Study Notes: Single Substitutions in a Nanobody Against a Cupin Domain-Containing Protein

The target is a bacterial cupin domain-containing protein, possibly one domain of a longer chain: MHYVRIFNDEAGESHFEDVHLAEVVSPPEQGVAELTLSDPVAVDRAIFVSLPGDAQAPDWHTAPRRQFVVVLDGGVRIEVSDGEVRDLPPGSVVLVEDTIGRGHVTEYVAGPRRVMLIPLEADQ
The binder is a nanobody, and this starting design is the first current lead: QVQLQESGGGLVQAGGSLRLSCAASERLWDLLAMGWFRQGPGKEREFAAAILLLFNITYYADSVKGRFTISRDNDKNTVYLQMNSLKPDDTAVYYCAASKSYNPRSPRDEEEYDYWGQGTQVTVSS

This is the structural model for those sequences.
């Protein structure tokens, strides 16, 4: 299991990283098959967002906070400030943490998009 | 009911800078958008800047682009408008606005904002 991470280095430049989740095998219980699980991640809430097909693609921006973005349908193409580009089809999970610097820029694939935003548990 | 309080207005010489603040009575995370509108003497109120808070996406009127910057402080539930290279034509009452149901296709349309502050005067002298 893995997700894409967007983060800042010490100079404030944004980069992609592939994060591989530690996996724990859960023994089977009555009526439940053997499972492979991640460690839990503390989150604040889930927010479902539907973007119309004619919404303007944004310019360069930073993440507003540390949050997961789950692409439910549609698709996006993201460039980070180091110049790397990735396509993120439906089913992609991205942790955006580039809260400073130039951030990232998103190109929308045609048609309406749905995403789920899952901010991490808020800092004090 | 979202309450908005503007501050930071005043008198400034042309070429100067000023930062407006808008404190919201709710967390910024419970809002979809905040914006700044302005009304100059004898003019209709016009769009200046906006931010989509869940994405950090910003919009600017052509007349202020490159000179004004909208930003936020989540801990203070406050949005700022940094105004640089001010011109006499920037003289206006500046209003903060917020929406819980904002349509991202129309960030410039004041009808999309449900909550408004009382305004703060900015005067730019030559």
């Amino acid at each position: 299991m893995h997700y894409v991470r967007i983060f800042n280095d010490e100079a404030g430049e944004s980069h992609f990283e592939d994060v591989h989740l530690a996996e724990v095998v859960s023994p089977p219980e009555q009526g439940v098959a053997e499972l492979t699980l991640s460690d839990p991640v503390a989150v604040d809430r889930a927010i479902f967002v539907s973007l119309p097909g004619d919404a303007q693609a944004p310019d360069w921006h930073t993440a507003p906070r540390r949050q997961f973005v789950v692409v439910l349908d549609g698709g996006v193409r993201i460039e980070v400030s180091d110049g790397e580009v990735r396509d993120l089809p439906p089913g992609s999970v991205v942790l955006v943490e580039d809260t400073i610097g130039r951030g990232h820029v998103t190109e929308y694939v045609a048609g309406p998009r749905r995403v789920m935003l899952i901010p991490l548990e808020a800092d004090q | 009911q979202v309450q908005l309080q503007e501050s930071g207005g005043g008198l400034v010489q042309a070429g100067g800078s000023l930062r407006l603040s808008c404190a919201a009575s709710e967390r910024l995370w419970d809002l979809l958008a905040m914006g700044w509108f302005r009304q100059g003497p004898g003019k209709e109120r016009e769009f200046a800047a906006a931010i989509l808070l869940l994405f950090n996406i910003t919009y600017y009127a052509d007349s202020v682009k490159g000179r004004f910057t909208i930003s936020r402080d989540n801990d203070k539930n406050t949005v700022y408008l940094q105004m640089n290279s001010l011109k006499p034509d920037d003289t206006a009452v500046y209003y903060c606005a917020a929406s819980k149901s904002y349509n991202p296709r129309s960030p410039r349309d004041e009808e999309e904002y449900d909550y408004w502050g009382q305004g703060t005067q900015v005067t730019v002298s030559s």
Every structure and every outcome below is computed, not measured: these are plausible predictions from a structural model, and none has been verified. Residues are numbered sequentially along each chain shown.

Round 1. The substitution is R27K, in the binder's first CDR loop. In the current lead, R27 sits close to the target's R45, so two positive charges face each other. Claim: the R27K variant and the current lead bind the target about equally. True or false?
Prediction: True, about equally. The lead stays as it is. K27 makes no lasting contact with the target in the model. Lysine keeps the positive charge, and the contact it gives up was between like charges, so there was probably little to lose.

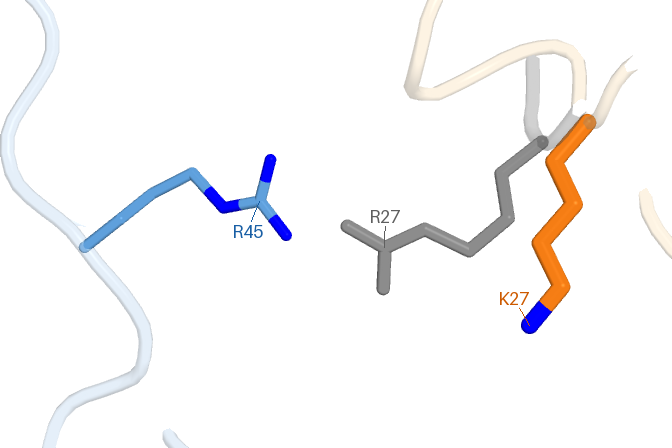
Close-up of R27K, with the old side chain in gray, the new one in orange and the target's R45 in blue. In every panel, a dashed line is a polar contact in that particular model; the text goes by what most predictions agree on, which may be fewer bonds.

Round 2. The substitution is F55Y, in the binder's second CDR loop. In the current lead, F55 lies against the target's V49 and L117, two greasy side chains. Tyrosine has the same ring plus a hydroxyl group. Categorise F55Y: affinity-enhancing, affinity-reducing, or affinity-neutral.
Prediction: Affinity-reducing, and by a large margin. The lead keeps F55. The model finds no placement for Y55 that it trusts, so no new contacts can be read with confidence. A likely reason is that the added hydroxyl is polar, while the surface that F55 covers is not.

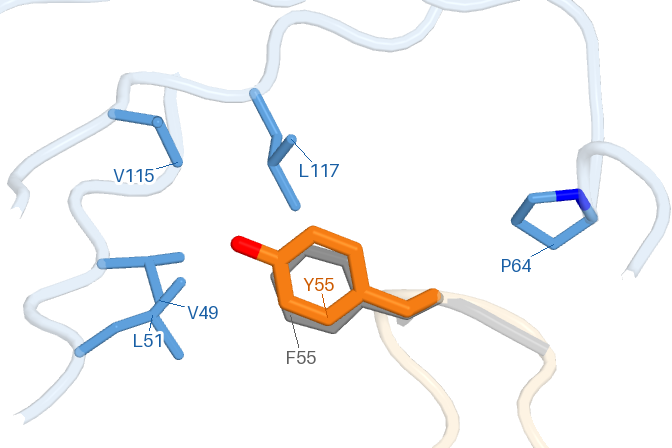
Close-up of F55Y with the target's V49, L51, P64, V115 and L117.

Round 3. The substitution is L53R, also in the second CDR loop. In the current lead, L53 does no more than graze the target's P64. Arginine is longer and carries a positive charge. Is the L53R variant an improvement over the current lead for binding the target?
Prediction: No, it's a large step backward. L53 remains in the lead. The model gives no dependable placement for R53. Since L53 had little contact to lose, the harm probably comes from what arginine brings: a positive charge on a side of the target that already holds the positively charged R45 and R65.

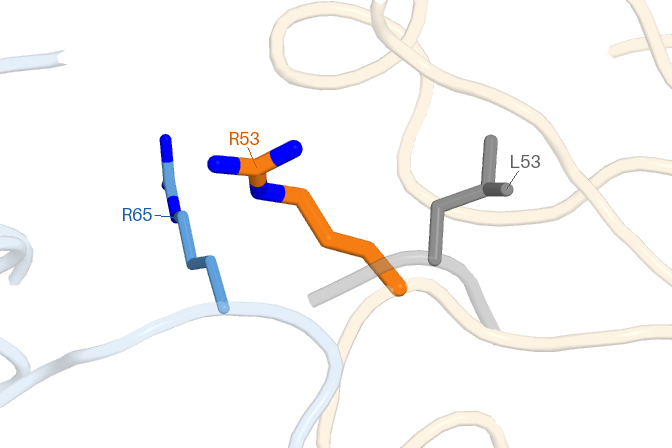
Close-up of L53R, the variant laid onto the earlier design's pose, with the target's R65.

Round 4. The substitution is N56H, again in the second CDR loop. In the current lead, the N56 side chain hydrogen-bonds to the target's T62, including its backbone, and also rests against P64. Say whether N56H hurts or helps the binder's binding to the target.
Prediction: Hurts, and badly. The lead retains N56. H56 has no placement the model is sure of, so the hydrogen bonds to T62 can no longer be counted on. Histidine can also form hydrogen bonds, but its ring is bulkier than asparagine's short amide, and it may not fit the same spot.

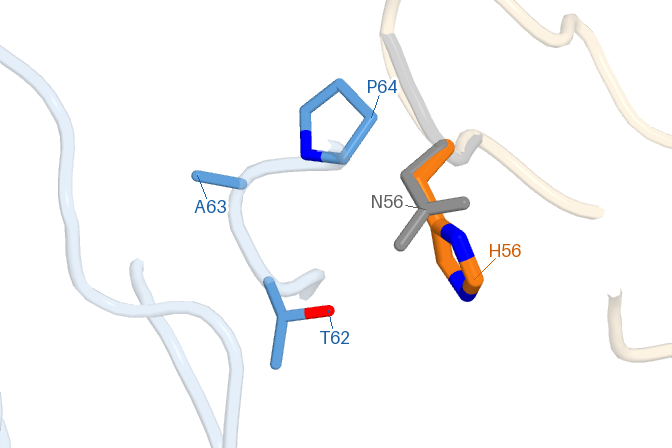
Close-up of N56H, the variant laid onto the earlier design's pose, with the target's T62, A63 and P64.

Round 5. The substitution is R105K, in the binder's third CDR loop. In the current lead, R105 only brushes the target's P52. Lysine keeps the positive charge on a different side chain. Is R105K likely to make the binder stickier toward the target?
Prediction: No, likely unchanged. The lead is not replaced. K105 makes an equally faint contact, now with the target's D54. One weak touch replaces another and the charge is the same, which probably explains why nothing much shifts.

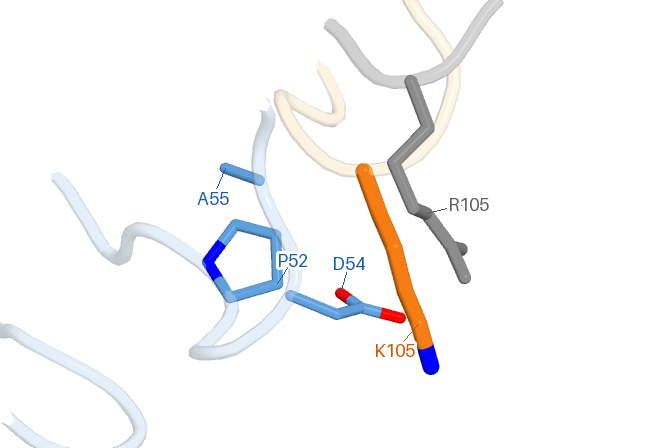
Close-up of R105K with the target's P52, D54 and A55.

Round 6. The substitution is F55G, which returns to the second CDR loop. F55 still lies against the target's V49 and L117 in the current lead, and glycine has no side chain to put in its place. Claim: the F55G variant and the current lead bind the target about equally. True or false?
Prediction: False; the variant binds far worse. F55 stays in the lead. The model has no reliable placement for G55. The simplest inference is that removing the ring leaves the greasy surface at V49 and L117 without its partner.

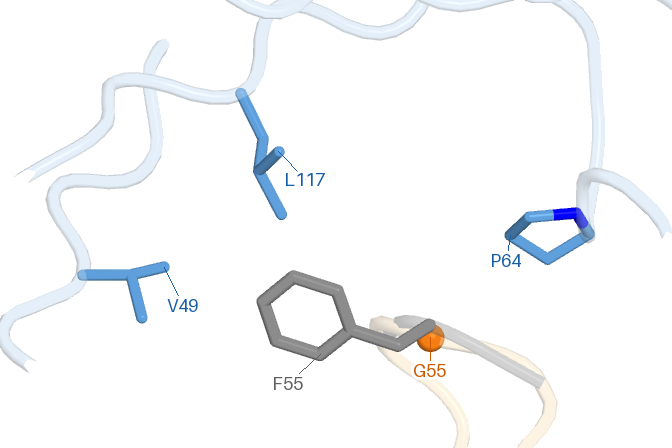
Close-up of F55G with the target's V49, P64 and L117.

Round 7. The substitution is F55N, at the same position. The current lead has F55 against the target's V49 and L117, while asparagine is smaller and polar. Categorise F55N: affinity-enhancing, affinity-reducing, or affinity-neutral.
Prediction: Affinity-reducing, plainly, though not as severely as F55Y or F55G. The lead does not change. N55 has no trustworthy placement either. A small polar side chain is probably a poor match for two greasy ones, but the contacts do not explain why asparagine fares less badly than tyrosine.

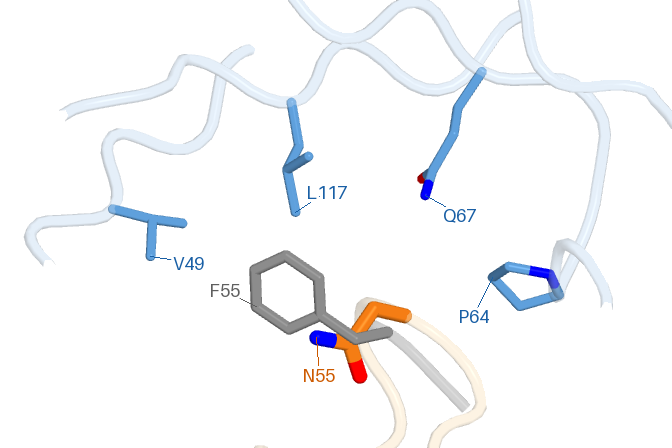
Close-up of F55N with the target's V49, P64, Q67 and L117.

Round 8. The substitution is I57W, in the second CDR loop. In the current lead, I57 rests against the target's P58 and H61. Tryptophan replaces a mid-sized aliphatic side chain with a large aromatic one. Is the I57W variant an improvement over the current lead for binding the target?
Prediction: Yes, an improvement. I57W is carried forward, and the variant becomes the current lead. W57 keeps P58 and H61 and also reaches the target's Q56, A57 and Y108. Elsewhere, the binder's Y59 now lies against P58, and the N74 side chain hydrogen-bonds to the backbone of P64. The gain probably owes much to the wide ring system covering more of the surface.

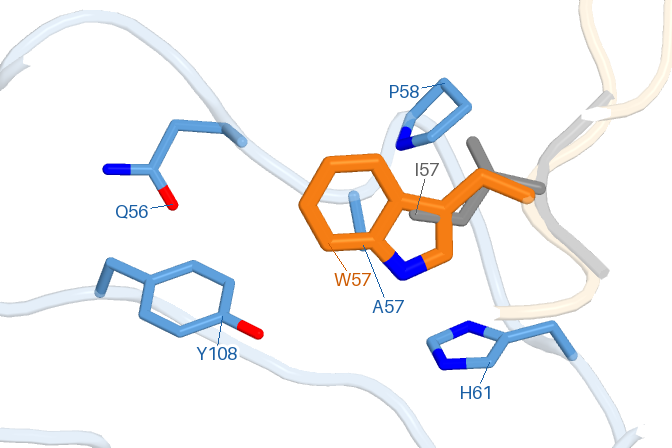
Close-up of I57W with the target's Q56, A57, P58, H61 and Y108.

Round 9. The substitution is Y59W, near the end of the second CDR loop. In the current lead, which now carries W57, Y59 rests against the target's P58. Tryptophan is the larger aromatic. Say whether Y59W hurts or helps the binder's binding to the target.
Prediction: Neither. The lead keeps Y59. W59 rests against the same P58 and picks up no other partner. Either aromatic ring seems able to cover this proline, so the extra size likely adds nothing.

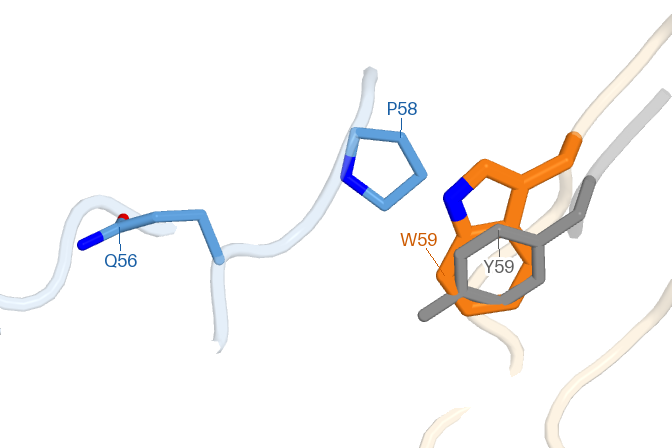
Close-up of Y59W with the target's Q56 and P58.

Round 10. The substitution is F55R, in the second CDR loop. F55 lies against the target's V49 and L117 in the current lead. Arginine is long enough to reach past them, and it is charged. Is F55R likely to make the binder stickier toward the target?
Prediction: No, likely less sticky, by a plain margin. F55 stays. R55 still lies against L117 and gains a hydrogen bond to the target's Y108, but its contact with V49 is gone. The new bond apparently does not make up for putting a charged side chain where a greasy one had been.

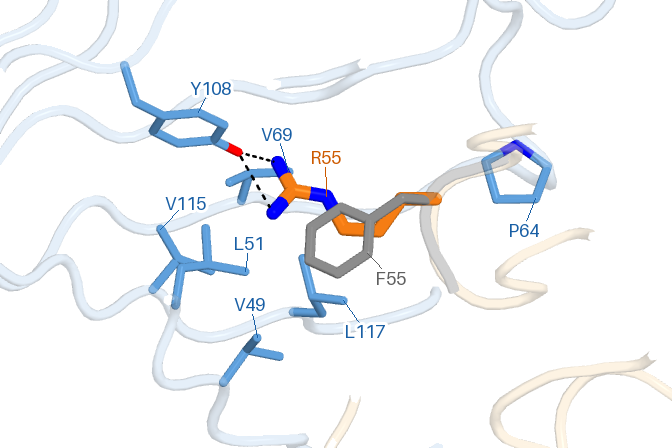
Close-up of F55R with the target's V49, L51, P64, V69, Y108, V115 and L117.

Round 11. The substitution is R27Y, in the first CDR loop. In the current lead, R27 is still near the like-charged R45 of the target. Tyrosine removes the charge and puts an aromatic ring there. Claim: the R27Y variant and the current lead bind the target about equally. True or false?
Prediction: True, about equally. The lead carries on with R27. Y27 makes no lasting contact with the target. K27 gave the same result in round 1, so the side chain at this position probably contributes little, charged or not.

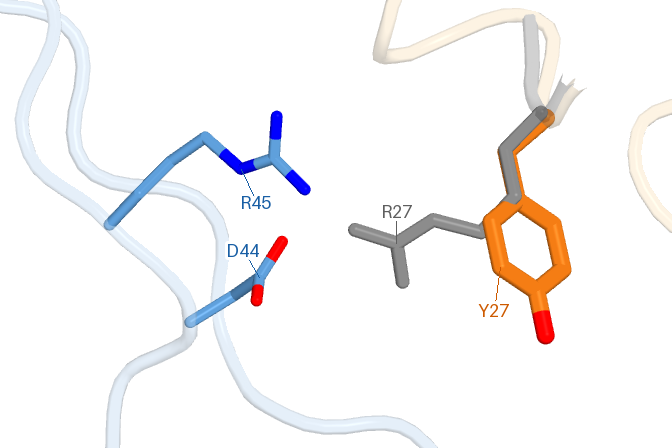
Close-up of R27Y with the target's D44 and R45.

Round 12. The substitution is D30E, in the first CDR loop. In the current lead, D30 forms a salt bridge with the target's R45. Glutamate has the same negative charge on a slightly longer side chain. Categorise D30E: affinity-enhancing, affinity-reducing, or affinity-neutral.
Prediction: Affinity-neutral. D30 remains in the lead. E30 forms the same salt bridge with R45. What counts here is probably the negative charge, with the small difference in length being tolerated.

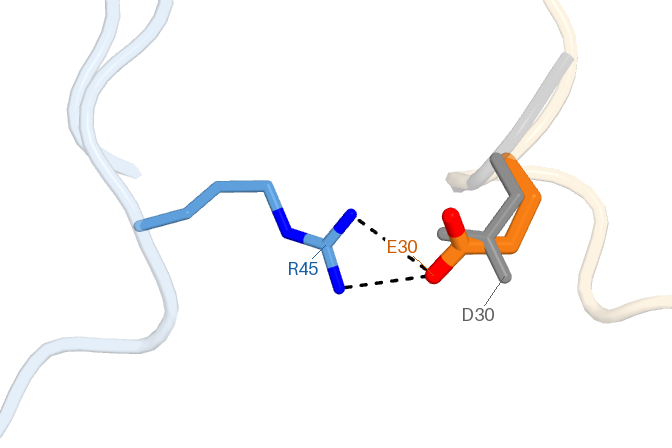
Close-up of D30E with the target's R45.

Round 13. The substitution is Y102W, in the third CDR loop. In the current lead, Y102 lies against the target's V49. Tryptophan is bigger and lacks the hydroxyl. Is the Y102W variant an improvement over the current lead for binding the target?
Prediction: No, it's on par. The lead keeps Y102. W102 leaves V49 and lightly touches the target's S50 and L51 instead. Losing the V49 contact costs nothing noticeable, which suggests that this side chain was adding little.

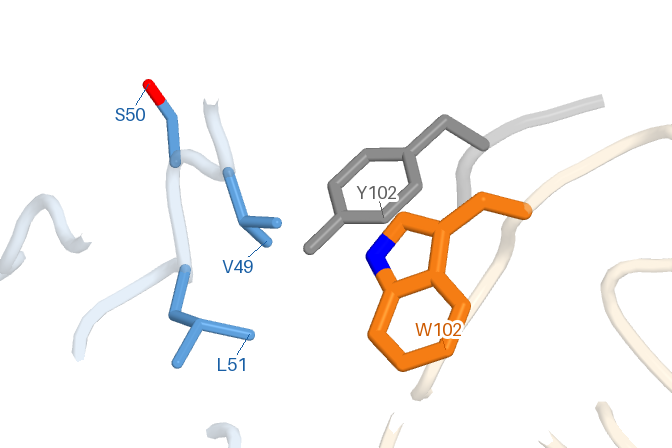
Close-up of Y102W with the target's V49, S50 and L51.

Round 14. The substitution is W29L, in the first CDR loop. In the current lead, W29 rests against the target's P64 and R65. Leucine is also nonpolar, but much smaller and not aromatic. Say whether W29L hurts or helps the binder's binding to the target.
Prediction: Helps. W29L is carried forward, and the lead now has both L29 and W57. L29 keeps its contact with R65 and trades P64 for the target's P119. P64 is not left bare, because the binder's framework residue R72 now lies against it. The smaller side chain may simply suit this spot better, though the change at R72 could also play a part.

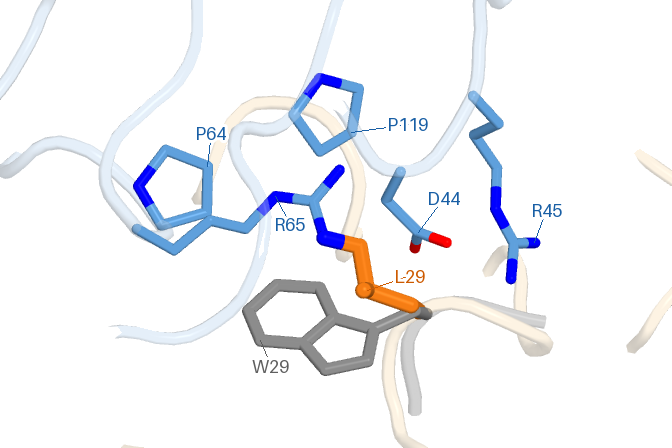
Close-up of W29L with the target's D44, R45, P64, R65 and P119.

Round 15. The substitution is P104G, in the third CDR loop. In the current lead, P104 has no lasting contact with the target. Glycine is far more flexible than proline. Is P104G likely to make the binder stickier toward the target?
Prediction: No, likely less sticky, by a plain margin. The lead retains P104. G104 does not contact the target either, and W57 even gains a contact with the target's A55 and a hydrogen bond to H61. The contacts therefore do not explain the loss. A looser third loop is one possible cause.

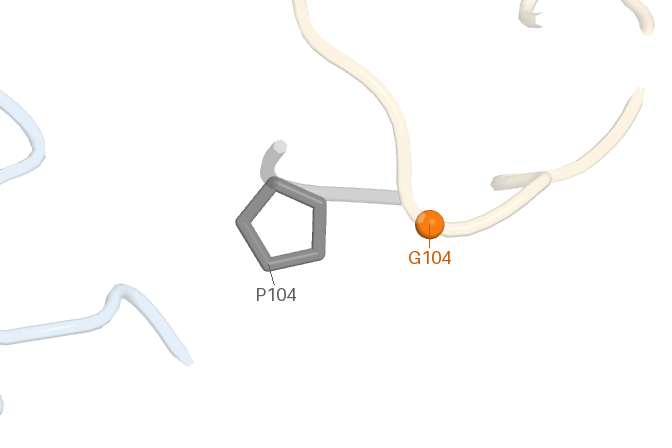
Close-up of P104G, the old binder laid onto the new pose, with no target residue close enough to be drawn.

Round 16. The substitution is L29N, in the first CDR loop. In the current lead, L29 lies against the target's R65 and P119. Asparagine is similar in size but polar. Claim: the L29N variant and the current lead bind the target about equally. True or false?
Prediction: False; the variant binds worse. L29 stays in the lead. N29 still rests against R65 and adds a hydrogen bond to it, but the contact with P119 is lost. The greasy contact that leucine makes is probably worth more here than the added polar one.

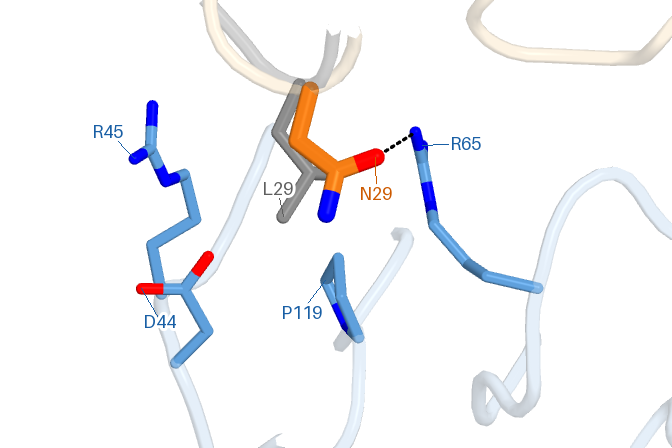
Close-up of L29N with the target's D44, R45, R65 and P119.

Round 17. The substitution is Y113F, in the third CDR loop. In the current lead, Y113 has no lasting contact with the target. Phenylalanine differs only in lacking the hydroxyl. Categorise Y113F: affinity-enhancing, affinity-reducing, or affinity-neutral.
Prediction: Affinity-neutral. The lead is unchanged. F113 does not contact the target either. A small change at a residue away from the interface would be expected to matter little.

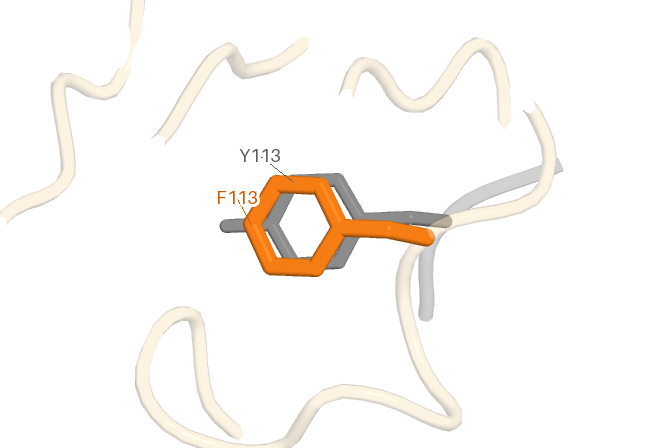
Close-up of Y113F, with no target residue close enough to be drawn.

The best design overall is the lead that came out of round 14, which differs from the start by I57W and W29L. It is predicted to bind far better than the starting design, with moderate confidence in the modelled interface: QVQLQESGGGLVQAGGSLRLSCAASERLLDLLAMGWFRQGPGKEREFAAAILLLFNWTYYADSVKGRFTISRDNDKNTVYLQMNSLKPDDTAVYYCAASKSYNPRSPRDEEEYDYWGQGTQVTVSS

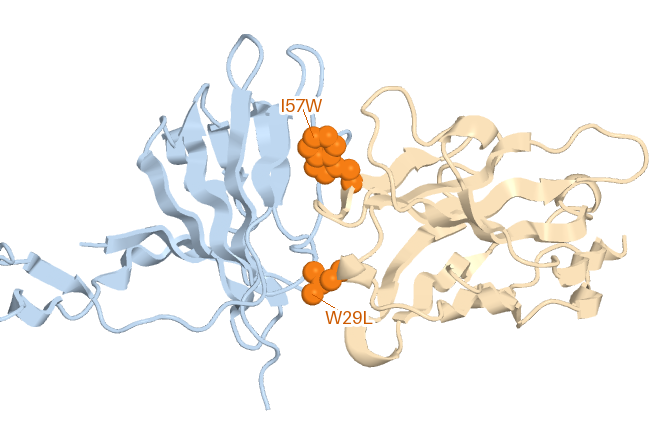
The whole final complex, with the target in pale blue, the binder in pale orange and the side chains that differ from the start as orange spheres.

What this target wants from a binder, as far as the predictions go, is a greasy center with a few well-placed polar contacts around it. The second CDR loop carries most of the interface. Position 55 favors phenylalanine against the target's V49, L51 and L117: tyrosine, glycine, asparagine and arginine are all predicted to weaken binding there. Beside it, L54 lies against I47 and L117 while its backbone hydrogen-bonds to Q67, although no round tests that residue. Position 56 favors asparagine, whose side chain hydrogen-bonds to T62, and histidine is a poor stand-in. Position 57 favors a broad aromatic, since tryptophan covers the stretch from Q56 to P58 along with H61 and Y108. At 59, tyrosine and tryptophan serve P58 equally well.

In the first CDR loop, position 29 favors a compact nonpolar side chain. Leucine is predicted to do better there than either the larger tryptophan or the polar asparagine. Position 30 suits a negative charge facing R45, whether from aspartate or glutamate. Position 27 is tolerant: R27 pairs with the target's D44 in the final model, yet lysine and tyrosine did about as well in the earlier leads where they were tried.

The predictions advise against placing arginine at 53 or 55, and against exchanging P104 for glycine, even though P104 does not contact the target. The substitutions tried at 102, 105 and 113 change little, so those positions look like less promising places to seek gains.